The target is a DUF2087 domain-containing protein from Chloroflexota, possibly one domain of a longer chain. Its site is mostly helical and mixes hydrophobic, polar and charged side chains.

Target sequence: MSVISRDEFSRRFLSLVLNQTLLPKKRTDLHLLLYSATLSLQPETSYSEKEINEQLQTWCLTFGKNMGLDYVSLRRALVDEGFLHRDSSGNQYTLDLTPFSDQFDPEIRSLDLPQLLKEAIEVKERRKQEYLNRSKGNP

Starting 87-residue minibinder: QEAEEELEELEEELEEAEEENERIENRDIIQLIDVMQRMPNQPNPKAFQEYLKAFQRRMDKRRKKFKKFKKKMKKKLKKLRKKHHHH

Predicted complex (target, then binder):
């Protein structure tokens, strides 16, 4: 099983966020998306439900719009797939990346995903404007 | 022939409205990213949380309004297609 590189992760993440209208059903795509939602979290750190919800809400507003993803659904998916562990009291969540450490290059965690998305949107808008100018100006 | 032109015009109008809505949502996302980059000392301070709540409400209202608009347009398309078939 090959490790997903920083560049491959960036390409696949942007493709999912920009093109998908539903949470991915393919497990490898789902795990890539969920892994991206953990980048703002620290390993081995305990978070209250409020703290987790705030981080996940930010992610959903930034990246989850096309998928119609809300932060409750995202948190549930993160728990179900093993990224987050809820303690027995139900008050604390801990990030566990151990099961995924052989799948994702550690350099992925240094990515600035909001900046990547901003640049991708700007490129898309520039290309659309260039196409429209060509259609108006020259045969 | 005239009914066919009306169908094409309405379909184009819906497509243009979908593109405009996408443009507005992309602008809003870029604004959110710009706000995130200007806010020092993560994680989410209280002022940022109030901004996120307002942003979410605005997005939800716009999405709901646009969904209602699309529903109206689809009803119009359905009526025009029936009229085209009968005439």
């Amino acid at each position: 099983m090959s490790v997903i590189s920083r560049d491959e992760f960036s390409r696949r993440f942007l493709s999912l966020v920009l093109n998908q209208t539903l949470l991915p059903k393919k497990r490898t795509d789902l795990h890539l998306l969920l892994y991206s939602a953990t980048l703002s979290l620290q390993p081995e750190t305990s978070y209250s439900e409020k703290e987790i919800n705030e981080q996940l809400q930010t992610w959903c507003l930034t990246f989850g719009k096309n998928m119609g993803l809300d932060y409750v659904s995202l948190r549930r998916a993160l728990v179900d797939e093993g990224f987050l562990h809820r303690d027995s009291s139900g008050n604390q969540y801990t990030l566990d990346l151990t099961p995924f450490s052989d799948q994702f290059d550690p350099e992925i965690r240094s990515l600035d995903l909001p900046q990547l998305l901003k640049e991708a949107i700007e490129v898309k808008e520039r290309r659309k404007q260039e196409y429209l100018n060509r259609s108006k100006g020259n045969p | 022939q005239e009914a066919e032109e009306e169908l094409e015009e309405l379909e184009e109008e819906l497509e243009e409205a979908e593109e405009e809505n996408e443009r507005i949502e992309n602008r809003d996302i870029i604004q959110l990213i710009d706000v995130m980059q200007r806010m020092p000392n993560q994680p989410n301070p209280k002022a940022f949380q109030e901004y996120l709540k307002a942003f979410q409400r605005r997005m939800d209202k716009r999405r709901k309004k646009f969904k209602k608009f699309k529903k109206k347009m689809k009803k119009k398309l359905k009526k025009l297609r029936k009229k085209h078939h009968h005439h």

The binder presents two helices to the site. Each step makes substitutions in the incumbent, the best design so far, and is compared with it. All structures and outcomes are computed, and none has been tested by experiment.

What follows from Leu52Trp and Arg63Tyr? The pair is predicted to diminish binding sharply. In helix 2, Trp52 still rests on target Leu61, but Tyr63 leaves target Lys65. Binder Glu25 and Ile29 also lose that lysine, and its new salt bridge with binder Asp60 apparently cannot compensate.

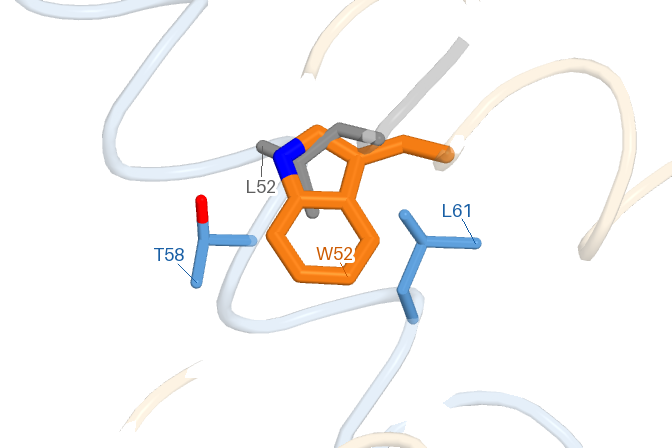
Leu52Trp beside target Thr58 and Leu61, with the old side chain gray, the new orange and target residues blue. Only one of the repeated predictions is pictured each time, with dashes for its possible hydrogen bonds; the text goes by what most predictions agree on, which may be fewer bonds.

How do Glu19Leu, Met36Arg, Pro45Lys and Met59Gln fare? Predicted binding is essentially unchanged. Arg36 trades packing against target Pro114 for a hydrogen bond to target Thr62, while Gln59 gives up target Lys65. Leu19 only grazes target Lys128, and loop residue 45 stays clear.

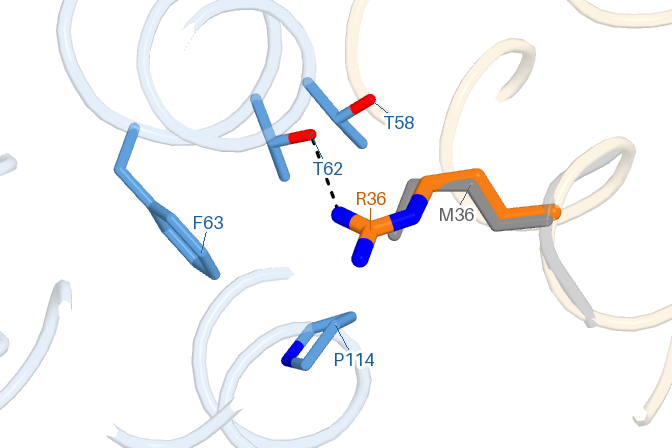
Met36Arg with target Thr58, Thr62, Phe63 and Pro114.

What about Glu25Phe, Leu32Ile, Ile33Leu and Leu52Met? The predicted effect is strongly negative. Phe25 cannot keep the salt bridge to target Lys65, and both Ile32 and Met52 come off target Leu61. Leu33 adds target Phe63, but uncovering the hydrophobic leucine may matter more.

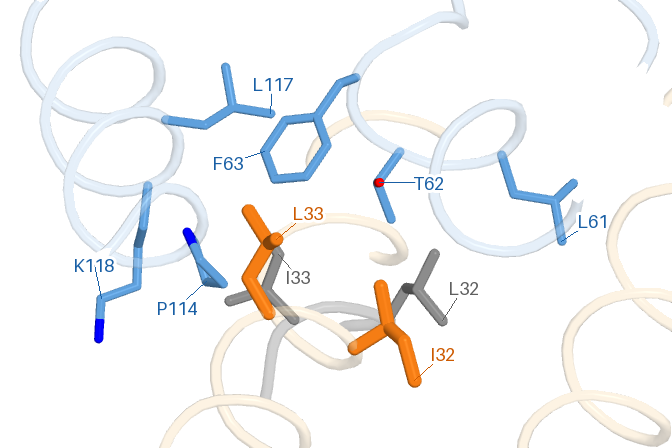
Ile33Leu and Leu32Ile among target Leu61, Thr62, Pro114 and Leu117.

Do Gln37Asn and Arg63Lys make a difference? Expected affinity holds steady. The shorter Asn37 loses a hydrogen bond to target Gln115, and Lys63 merely brushes target Lys65, suggesting that neither original contact is essential.

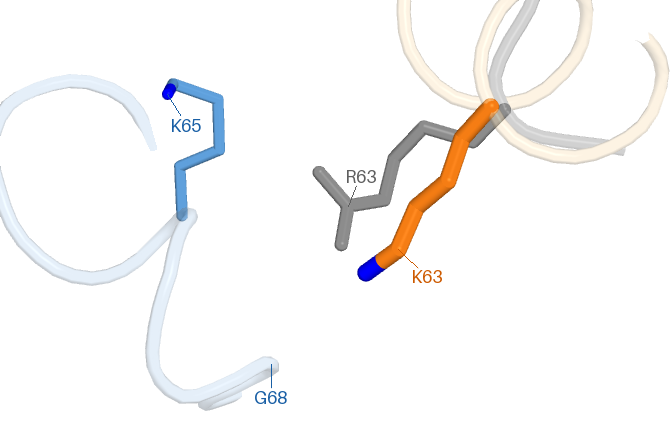
Arg63Lys near target Lys65 and Gly68.

Where do Leu32Tyr, Met36Ser, Phe55Val and Arg63Phe lead? By the model, this variant is less likely to bind. Tyr32 moves from the target's Leu61 and Thr62 to its Thr58, while the smaller Ser36 and Val55 lose contact, probably thinning the hydrophobic interface. Phe63 keeps target Lys65, but binder Glu25 and Ile29 lose it.

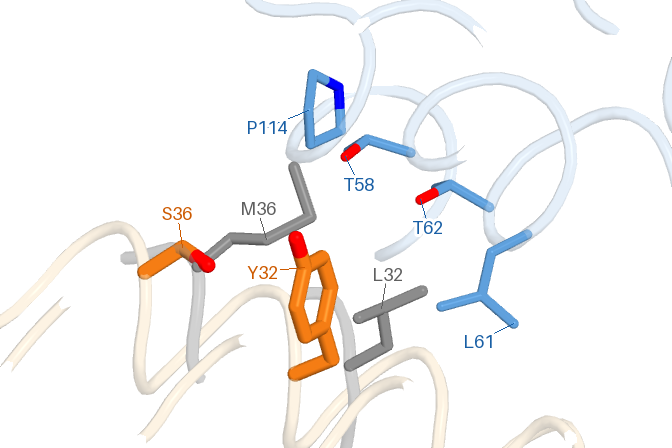
Leu32Tyr and Met36Ser with target Thr58, Leu61, Thr62 and Pro114.

How does the binder respond to Leu52Phe and Gln56Arg? The predicted effect is neutral. Phe52 shifts from target Leu61 to target Thr58, and Arg56 hydrogen-bonds to that threonine while still covering the leucine. These gains may offset binder Phe55 leaving the leucine and binder Glu25 losing its salt bridge.

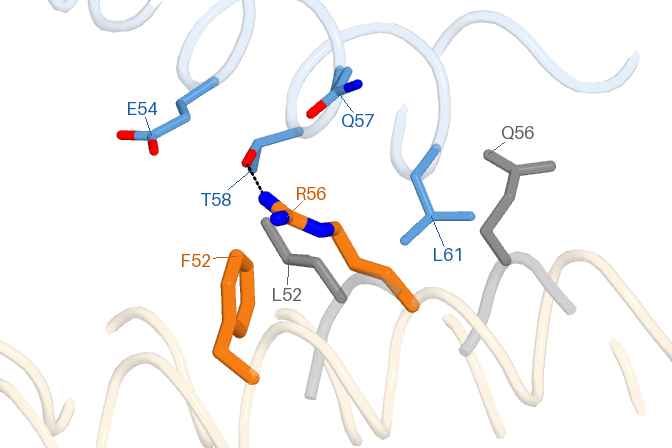
Gln56Arg and Leu52Phe near target Thr58 and Leu61.

What comes of Asn26Ile, Ile29Asn, Ile30Phe and Gln56Tyr? They are expected to reduce affinity. The binder shifts: Ile26 and Phe30 leave target Ile121, Asn29 moves from target Lys65 to target Glu125, and Tyr56 bonds to the backbone of target Leu61. The new polar contacts seem a poor exchange for the hydrophobic packing.

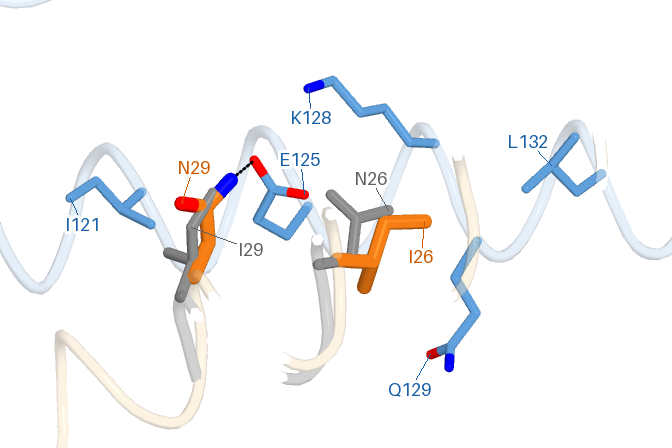
Ile29Asn and Asn26Ile near target Ile121, Glu125 and Lys128, with the old binder laid onto the new pose.

And Glu22Pro, Pro43Phe, Asn44Phe and Met59Ala? The predicted effect is severely negative. No reliable placement emerges, so contacts cannot explain it. Proline may disrupt helix 1 and cannot keep the salt bridge to target Lys124, but the loop changes or the loss of methionine could also contribute.

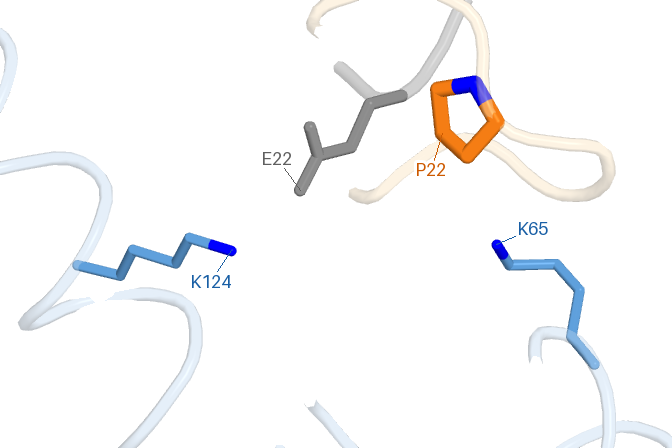
Glu22Pro with target Lys65 and Lys124, the variant laid onto the earlier pose.

What happens with Met36Phe and Gln49His? They are predicted to diminish binding. Phe36 keeps target Thr58 but loses target Pro114, perhaps because a rigid ring adapts less readily than methionine. His49 scarcely reaches target Glu54, and binder Leu52 slips off target Leu61.

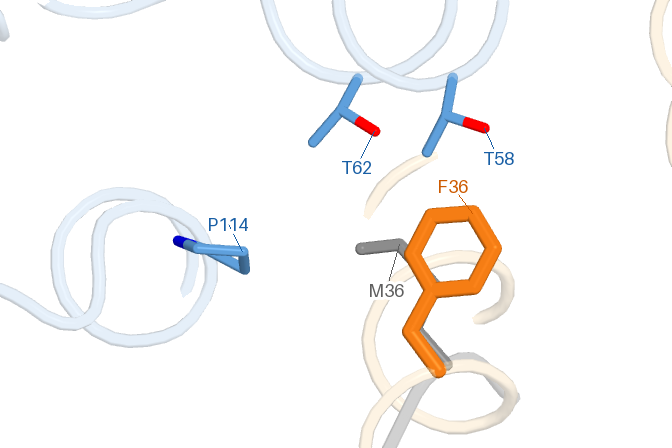
Met36Phe with target Thr58, Thr62 and Pro114.

What do Glu19Leu and Arg23Ser bring? They are predicted to boost binding, and both are carried forward. Position 19, previously without a stable contact, now packs against the target's Lys128 and Leu132 and makes a backbone hydrogen bond to the lysine. Ser23 hydrogen-bonds to the target's Glu125 and Lys128. Leu19 appeared earlier without a gain, so the small serine may let helix 1 settle closer.

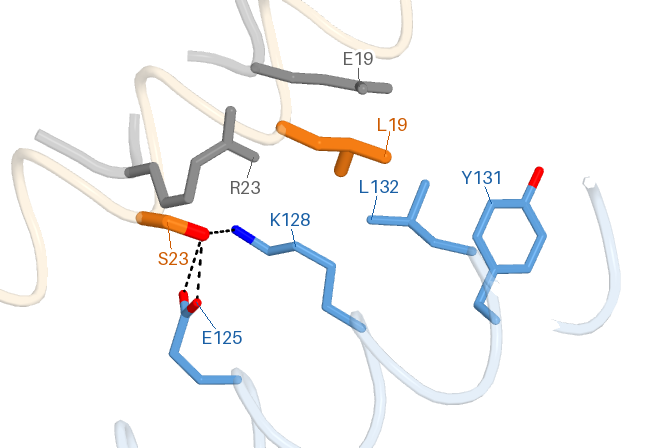
Glu19Leu and Arg23Ser with target Glu125, Lys128, Tyr131 and Leu132.

How do Glu15Phe and Ile29Phe compare with this incumbent? The variant is less likely to bind, by the model. Phe15 replaces a hydrogen bond to target Tyr131 with packing, and Phe29 swaps target Ile121 for target Lys65. Binder Leu32 and Ile33 also shed contacts, possibly displaced by the bulky ring at 29.

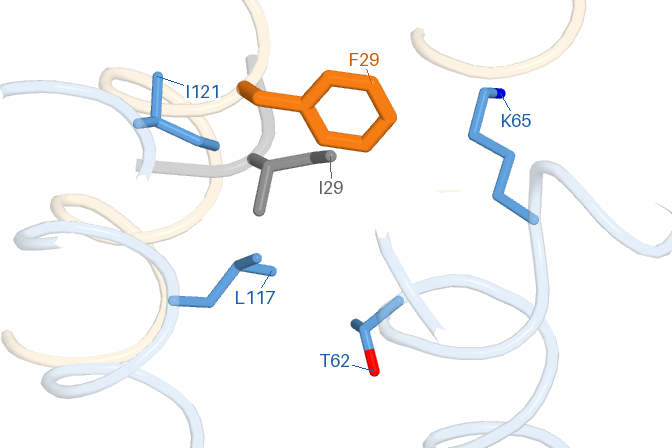
Ile29Phe with target Thr62, Lys65, Leu117 and Ile121.

Do Leu19Ile and Met59Leu alter the picture? Predicted affinity stays about level. Ile19 reproduces leucine's contacts, so either aliphatic shape seems to suit. Leu59 loses target Lys65 at no evident cost.

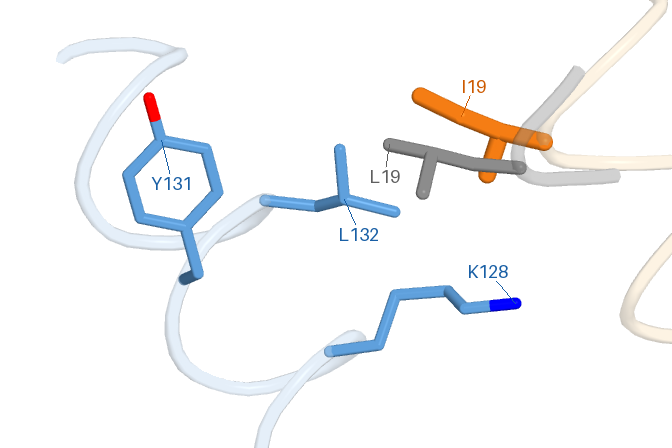
Leu19Ile with target Lys128, Tyr131 and Leu132.

What results from Glu22Asp, Ile33Val, Met36Val and Phe48Met? The predicted effect is negative. Val33 loses the target's Thr62 and Leu117, Val36 its Pro114, and Met48 its Thr58, suggesting that the smaller side chains underfill the interface. Asp22 keeps the salt bridge to target Lys128 but drops that to target Lys124.

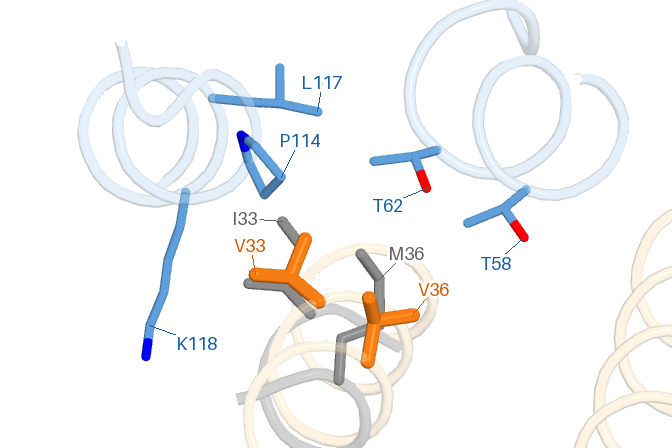
Ile33Val and Met36Val with target Thr58, Thr62, Pro114 and Leu117.

What about Glu22Ala with Phe48Tyr? This pair is expected to reduce affinity. Alanine forfeits the salt bridges to the target's Lys124 and Lys128, and Tyr48 has only a glancing contact with target Thr58, where phenylalanine packed. Either loss could be responsible.

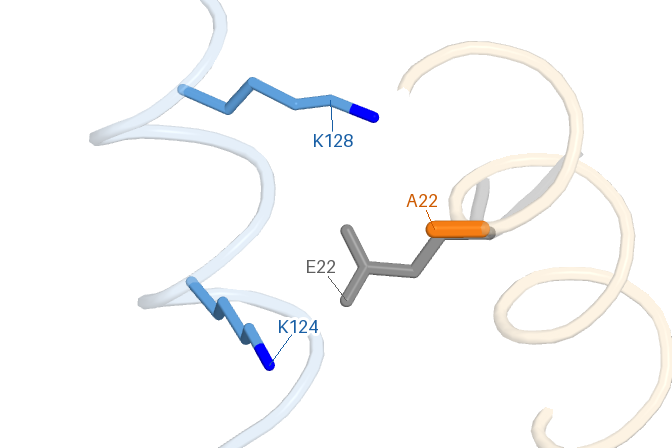
Glu22Ala near target Lys124 and Lys128.

How do Leu19Lys and Glu22Gln turn out? They are predicted to diminish binding. Lys19 keeps the backbone hydrogen bond but loses packing on the target's Lys128 and Leu132. Neutral Gln22 forms no salt bridge, and binder Ser23 loses its bond to target Lys128. Extra positive charge probably suits this lysine-bearing stretch poorly.

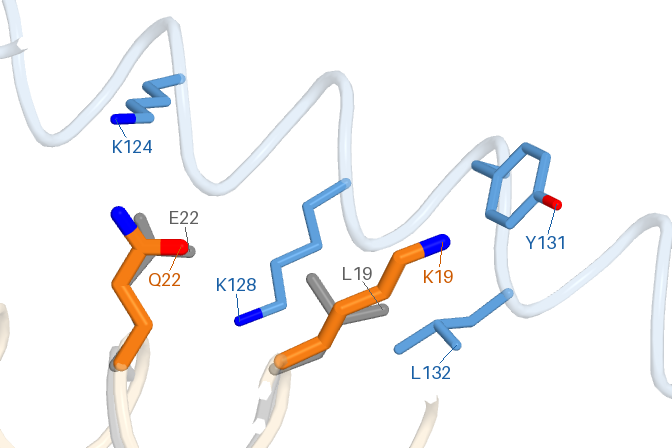
Leu19Lys and Glu22Gln with target Lys124, Lys128 and Leu132.

Where do Glu12Trp, Glu22Asp, Ile29Thr and Gln49Met lead? They are expected to enhance affinity, and all four enter the incumbent. Trp12 lies against the target's Tyr131, Leu132 and Ser135, where glutamate had no lasting contact. Thr29 keeps target Ile121 while its hydroxyl bonds to target Lys65. Asp22 retains the bridge to target Lys128, and Met49 packs on target Glu54 as glutamine did. The added packing and hydrogen bond are plausible contributors, though neither is tested alone.

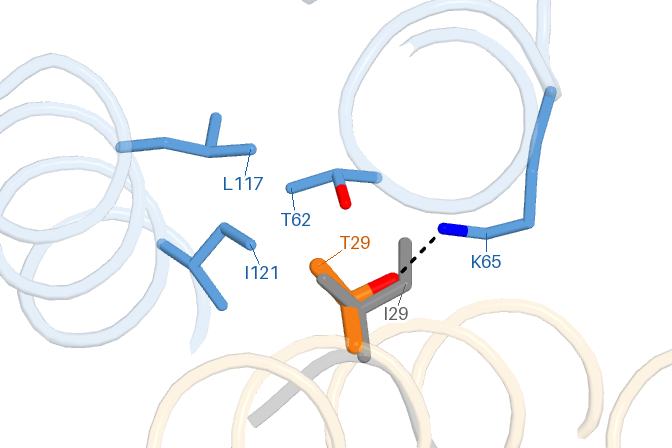
Ile29Thr with target Thr62, Lys65, Leu117 and Ile121.

Do Gln1Ser and His87Gln matter? The model predicts no real change in binding. Both sit at the chain ends, out of contact with the target before and after.

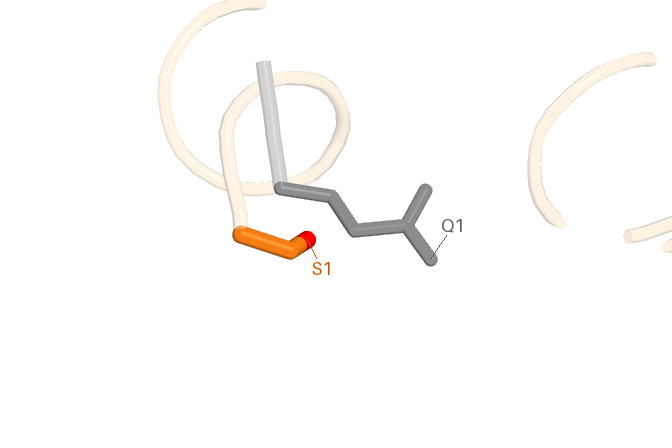
Gln1Ser, with the old binder laid onto the new pose and no target residue close enough to draw.

What follows from Glu15Tyr, Asn26Asp, Leu32Arg and Met59Tyr? By the model, the variant is far less likely to bind. Asp26 gains a salt bridge to target Lys124 but replaces a hydrogen bond to target Glu125 with a like-charge approach. Arg32 likewise brings positive charge near target Lys65, so repulsion may contribute. Tyr15 loses the hydrogen bond to target Tyr131, and Tyr59 leaves target Leu61.

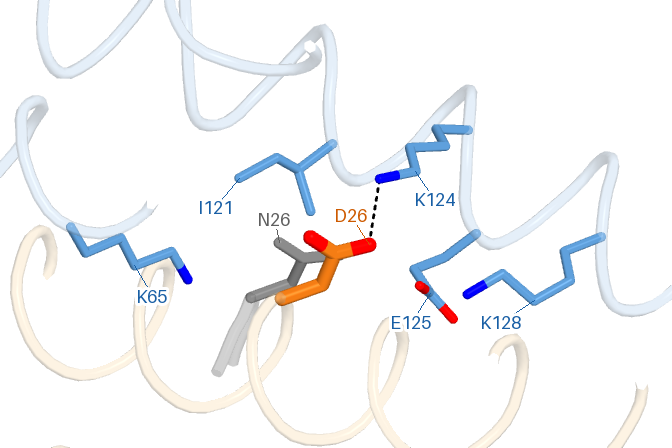
Asn26Asp near target Ile121, Lys124 and Glu125.

The best design carries Glu12Trp, Glu19Leu, Glu22Asp, Arg23Ser, Ile29Thr and Gln49Met. It has a confidently modelled interface and is predicted to bind far better than the start.

Final sequence: QEAEEELEELEWELEEAELENDSIENRDTIQLIDVMQRMPNQPNPKAFMEYLKAFQRRMDKRRKKFKKFKKKMKKKLKKLRKKHHHH

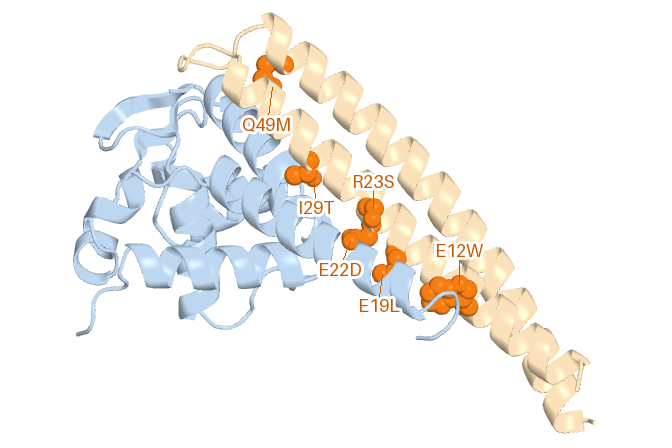
The final complex, target pale blue and binder pale orange, with side chains that differ from the start as orange spheres.

The predictions favor a hydrophobic center, with binder Leu32, Ile33, Met36 and Phe48 covering the target's Thr58, Leu61, Thr62, Pro114 and Leu117, and binder Ile30 on target Ile121. They also favor extending contact along helix 1, with tryptophan at 12 and leucine or isoleucine at 19 against the target's Tyr131 and Leu132. Nearby, they prefer an acid at 22 for target Lys128, and hydrogen-bonding side chains at 15, 23, 26 and 29 for the target's Tyr131, Glu125, Lys128 and Lys65.

Because substitutions came in groups, these preferences are inferences. The patterns to avoid are smaller side chains at 33 and 36, aromatic rings at 15, 29 and 63, loss of the acid at 22, and new like charges beside the target's Lys65 or Glu125.